Nanobody candidates against an FeS cluster biogenesis domain protein

The target was the FeS cluster biogenesis domain-containing protein from an unclassified member of the Elusimicrobiota; proteins of this family help to assemble iron-sulfur clusters. The site poses a mixed chemical problem. Its strands offer greasy side chains (F27, V37, M39, I41, I82, I84), with the acid D40 set among them. A neighbouring helix adds the acid E17, with E18 just beyond it, while K85 and K89 bring positive charge to another part of the site. A binder has to cover the greasy surface and still answer the charges around it.

The binder was a nanobody, numbered sequentially along its chain. No binding was measured for anything described here: the structures and the outcomes alike are computed predictions.

Target sequence: MEIKDAAVAKLKEILAEEKKGSCLRIFMQGGCCGATVAMDIAGKPEKEDIEIAKDGLKVYVHKDAAAQLVTATLDCDKAGGIIIKGMPKDGGCGCH

Starting nanobody, the first template: EVQLVESGGGLVQAGGSLRLSCVASGITFPNGSMAWYRQPPGNERDWVATIFRRYTFYADSVKGRFTVSRDNAKNTLYLQMNSLEPEDTATYYCWDRANNIWGQGTLVTVSS

The first candidate carried T56->L, in CDR2. It was predicted to associate with the target about as readily as the template. T56 met the target through its backbone, in a hydrogen bond with the backbone of target I82, and L56 kept that bond. A link made by the backbone need not depend on the side chain, which probably explains the small effect. The template stayed as it was.

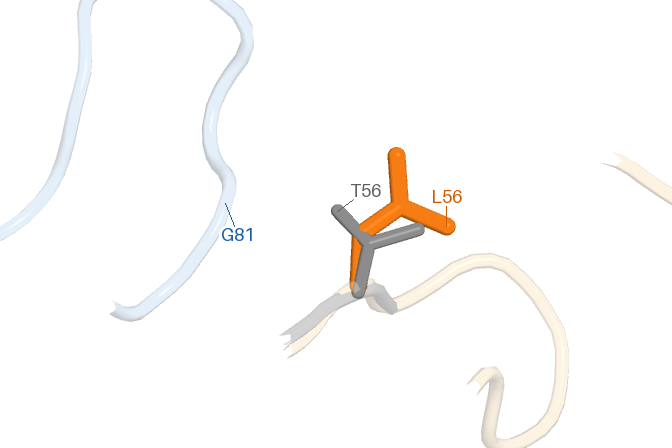
Close-up of T56->L near target G81, with the old side chain in gray, the new one in orange and the target in blue. In every panel, a dashed line is a polar contact in that particular model; some don't hold up in repeat predictions, and the text doesn't count them.

Next came R53->Y, also in CDR2. Should this swap be adopted, the target was predicted to be held far more weakly. R53 had formed salt bridges with the target acids E17 and E18. With Y53 the model could not settle on a reliable placement, so no new contacts can be read. Tyrosine is neutral and cannot replace the lost positive charge, a likely reason for the fall. The template was kept.

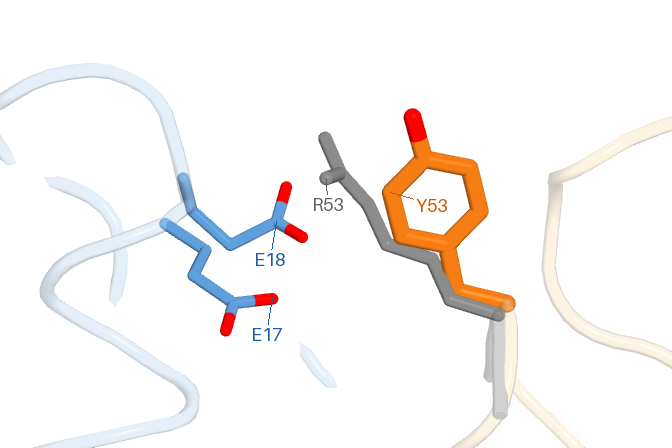
Close-up of R53->Y, with target residues E17 and E18 drawn.

The following candidate had P30->G, in CDR1. Under this swap the predicted affinity hardly moved. Neither P30 nor G30 made a lasting contact with the target. There were small shifts elsewhere: binder R53 came to rest against E18, while Y58 lost its contact with I83 and R97 lost a hydrogen bond to the backbone of I41. Position 30 probably sits too far out to matter much. The template did not change.

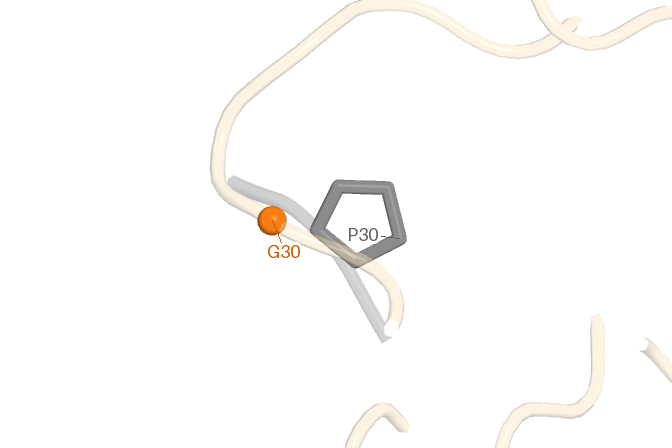
Close-up of P30->G, where no target residue is close enough to be drawn.

S33->M, in CDR1, was tried next. With it, binding was predicted to be much better. S33 had made a hydrogen bond to target D40. M33 gave that up and lay against M39 and D40 instead. Nearby, binder Y37 gained T36 and a hydrogen bond to the backbone of V37, and W47 reached I84, though Y37 let go of Q29. A longer, greasier side chain beside M39 is a plausible reason for the gain. This candidate became the template.

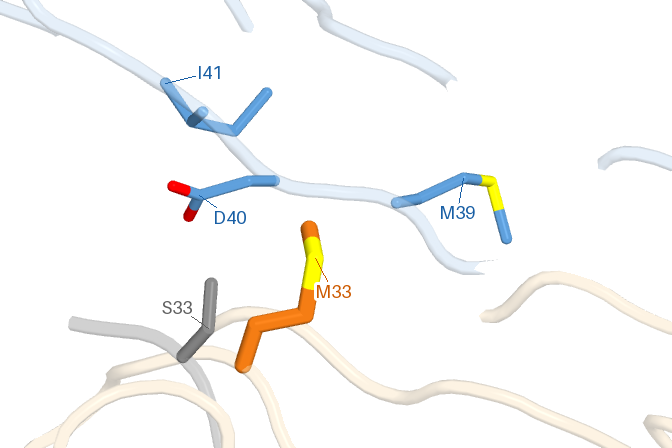
Close-up of S33->M, with target residues M39, D40 and I41 drawn.

On that template, F52->L was made in CDR2. The variant was predicted to associate less readily than the template. F52 had spread over target I14, E18 and I41, whereas L52 touched only I41. Binder Y55 also lost its packing against E17. The narrower contact may account for the loss. F52 was retained.

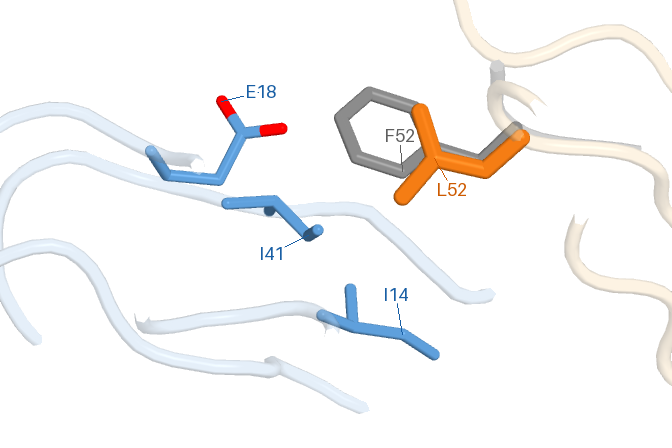
Close-up of F52->L, with target residues I14, E18 and I41 drawn.

The same position then received F52->R. Should this swap be adopted, the target was predicted to be held about equally tightly. R52 kept I41, lost I14, and formed a salt bridge with E18. Elsewhere, binder R54 gave up its salt bridge with E13. The new charge pairing probably made up for the lost aromatic contact without improving on it. The template was unchanged.

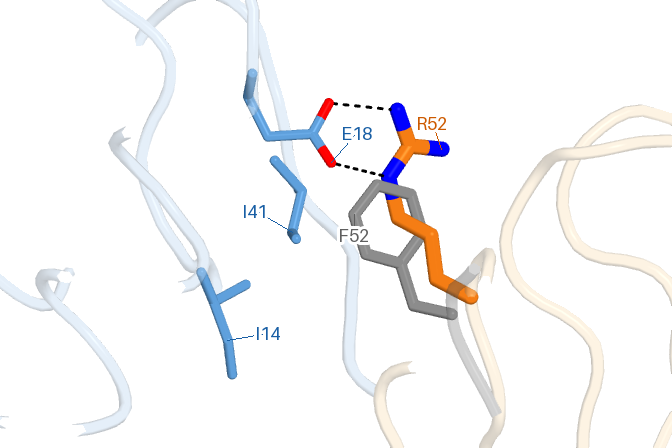
Close-up of F52->R, with target residues I14, E18 and I41 drawn.

T28->I, in CDR1, followed. Under it, the predicted affinity did not move to any useful degree. The threonine had no steady contact with the target, and neither did the isoleucine. A greasier side chain has little to offer where there is no target surface to cover, which fits the flat result. T28 stayed.

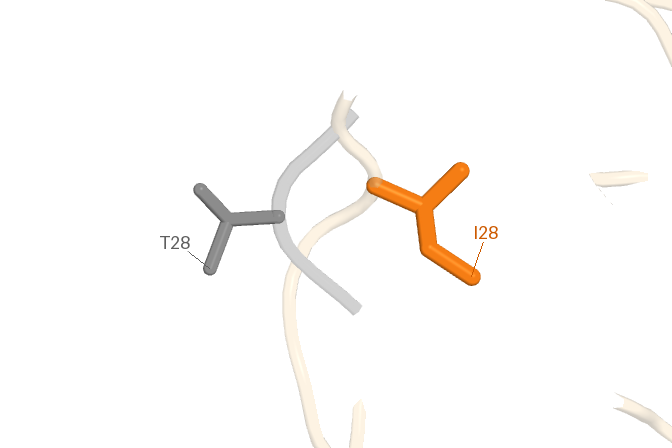
Close-up of T28->I, where no target residue is close enough to be drawn.

N100->D put an acid into CDR3. If made, it was predicted to give comparable binding. N100 held a hydrogen bond to target Q29, and D100 held one too. Glutamine is neutral, so the added negative charge probably found nothing there to attract or repel it strongly. The template kept N100.

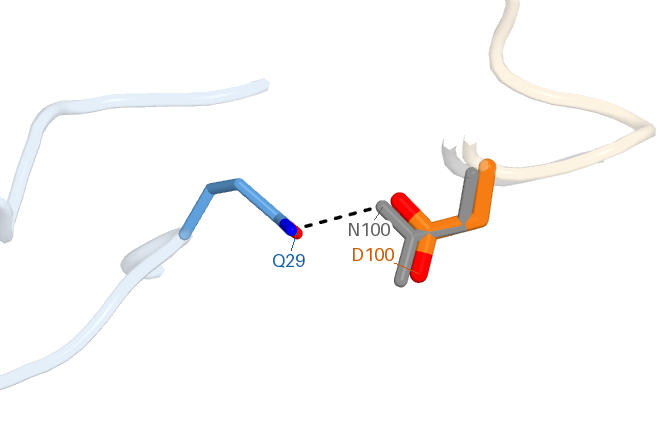
Close-up of N100->D, with target residue Q29 drawn.

Also in CDR3, the next candidate carried R97->S. It was predicted to associate far less readily than the template. R97 had lain against F27 and D40 and formed a salt bridge with D40. With S97, the model gave no dependable placement of the binder. Serine is short and uncharged, so it can supply neither the reach nor the charge of arginine, and this probably explains the drop. R97 was kept.

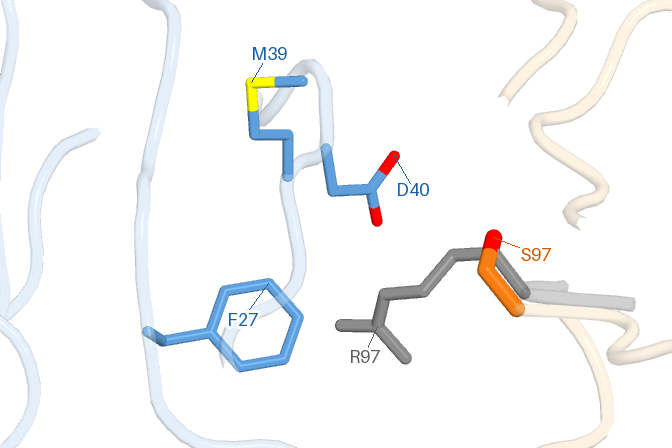
Close-up of R97->S, with target residues F27, M39 and D40 drawn.

Position 52 was revisited with F52->I. Should this swap be adopted, the target was predicted to be held more tightly. I52 moved away from I14 and E18 and settled against M39, D40 and I41. Around it, binder R53 touched E18, Y55 touched I41 and F57 touched L24, while R54 lost its salt bridge with E13. The compact, greasy side chain seems to suit the surface around M39 and I41, where L52 had reached only I41. This candidate became the template, now carrying M33 and I52.

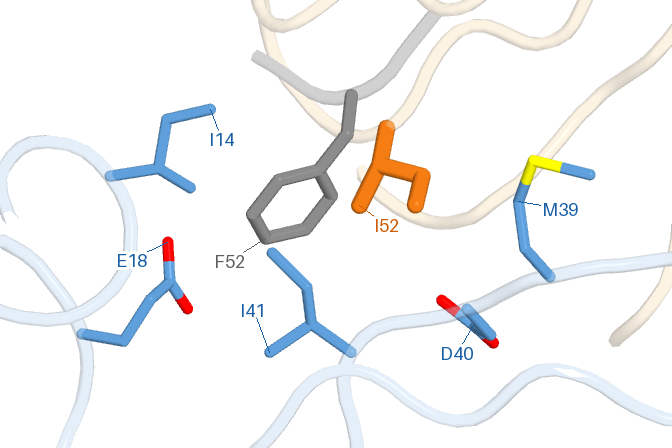
Close-up of F52->I, with target residues I14, E18, M39, D40 and I41 drawn.

F57->S, in CDR2, was tried on the new template. Under it, the predicted affinity moved sharply downward. F57 had covered target L24, M39 and I82, all greasy. The S57 variant had no trustworthy placement. Serine is small and polar and cannot cover such a patch as the aromatic ring did, a likely cause of the loss. F57 stayed in the template.

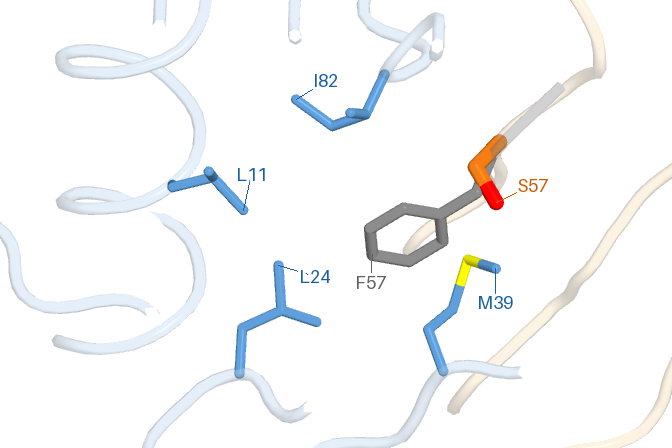
Close-up of F57->S, laid onto the earlier design's pose, with target residues L11, L24, M39 and I82 drawn.

T50->V followed, in CDR2. If made, it was predicted to leave binding much poorer. Yet V50 still rested on M39, just as T50 had. Elsewhere, binder W95 gained A38 and Y58 lost I83. Valine is close to threonine in size but lacks its hydroxyl group, so that polar group may matter; the contacts themselves do not account for so large a fall. T50 was kept.

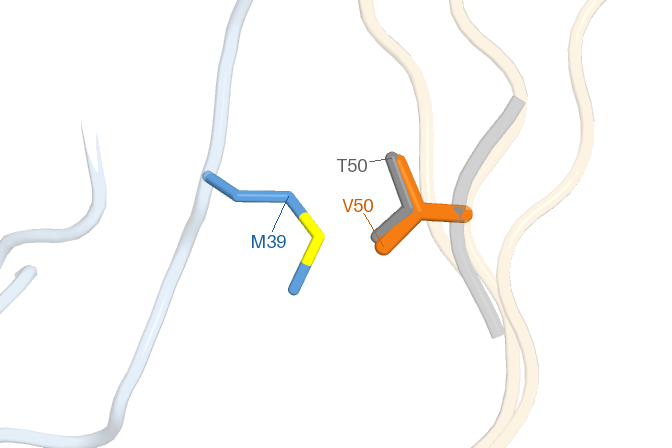
Close-up of T50->V, with target residue M39 drawn.

Position 57 was then given a greasy replacement, F57->I. The variant was predicted to associate far less readily than the template. As with S57, no reliable placement emerged. Isoleucine is greasy, so loss of greasiness cannot be the whole story at this position. What serine and isoleucine both lack is the broad aromatic ring that lay over L24, M39 and I82. The template again kept F57.

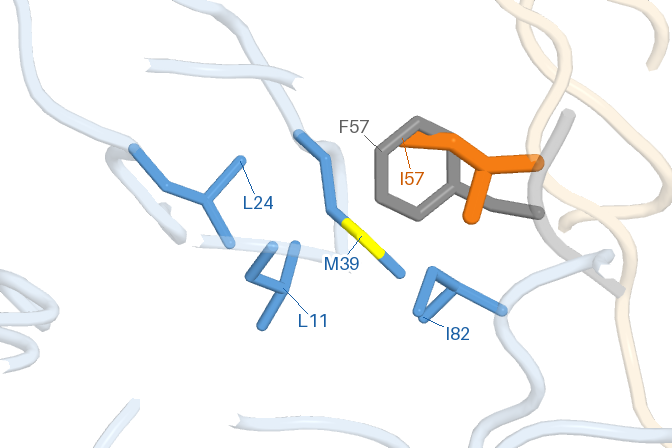
Close-up of F57->I, with target residues L11, L24, M39 and I82 drawn.

I52->Q tested a polar side chain at position 52. Should it be adopted, the target was predicted to be held far more weakly. Q52 formed a hydrogen bond to E18 and kept I41, but lost M39 and D40. Binder Y55 also lost I41, and F57 shifted from L24 towards L11 and I14. One polar link probably did not repay the greasy contact given up. I52 remained.

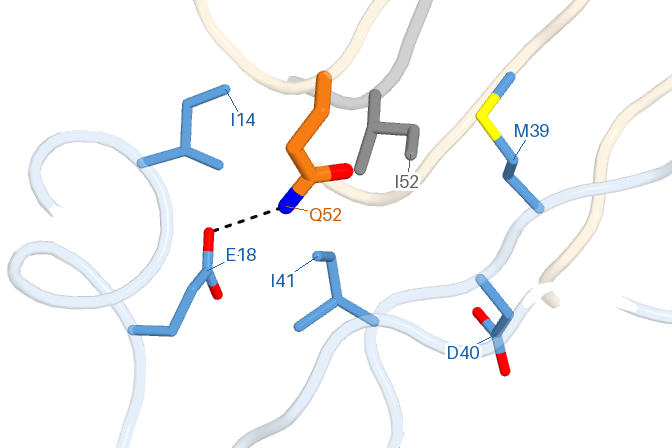
Close-up of I52->Q, with target residues I14, E18, M39, D40 and I41 drawn.

R97->D reversed the charge at a CDR3 position. Under it, the predicted affinity moved downward, a plain loss. The salt bridge with D40 and the packing against F27 and D40 disappeared, leaving D97 near an acid of the same charge. Binder M33 also lost D40. Repulsion between the two acids is a likely contributor, though the contacts do not explain why serine fared worse here than aspartate. The template kept R97.

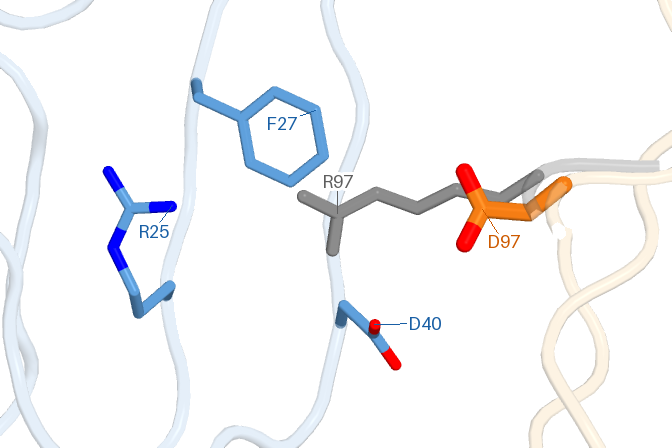
Close-up of R97->D, with target residues R25, F27 and D40 drawn.

T56->L was then made again, this time beside M33 and I52. Binding was predicted to be better with it. L56 kept the backbone hydrogen bond with I82, exactly as T56 had, so the contacts do not explain the gain. The same swap had made little difference on the starting nanobody, and its benefit may depend on the altered surroundings. This candidate became the template.

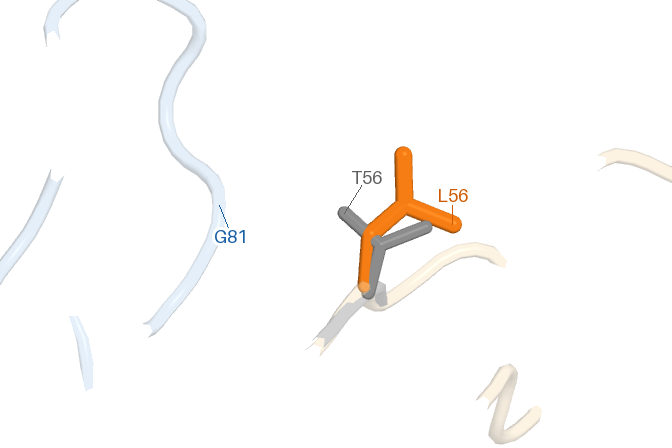
Close-up of T56->L on the later template, with target residue G81 drawn.

The best design overall therefore carried S33->M, F52->I and T56->L, and it was predicted to bind far better than the starting nanobody: EVQLVESGGGLVQAGGSLRLSCVASGITFPNGMMAWYRQPPGNERDWVATIIRRYLFYADSVKGRFTVSRDNAKNTLYLQMNSLEPEDTATYYCWDRANNIWGQGTLVTVSS

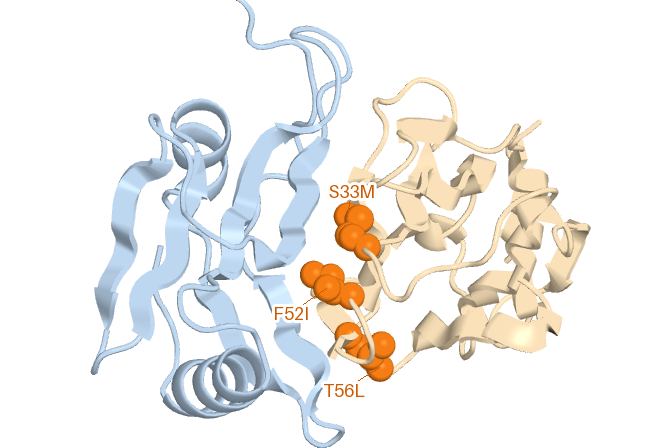
The whole final complex, with the target in pale blue, the binder in pale orange and the side chains that differ from the start shown as orange spheres.

For this target, the predictions favor a greasy centre with charges matched around it. At position 33, methionine was preferred to serine. At position 52, isoleucine was the best side chain tried: leucine fell below phenylalanine, arginine only equalled it, and glutamine was much poorer than isoleucine. Position 57 appears to need its phenylalanine, since neither a small polar side chain nor a greasy one without a ring could stand in over L24, M39 and I82.

The predictions also favor arginine at 53, facing E17 and E18, and at 97, facing D40. Neutral replacements at these positions were costly, and so was an acid at 97. Threonine is favored at 50, for reasons the contacts leave open. Leucine at 56 helped only alongside M33 and I52, so its value may depend on context. Positions 28 and 30 offered little to gain from the swaps tried, and N100 tolerated an acid without benefit. The main things to avoid are losing the ring at 57, losing the positive charge at 53 or 97, and trading greasy contact at 52 for a single polar link.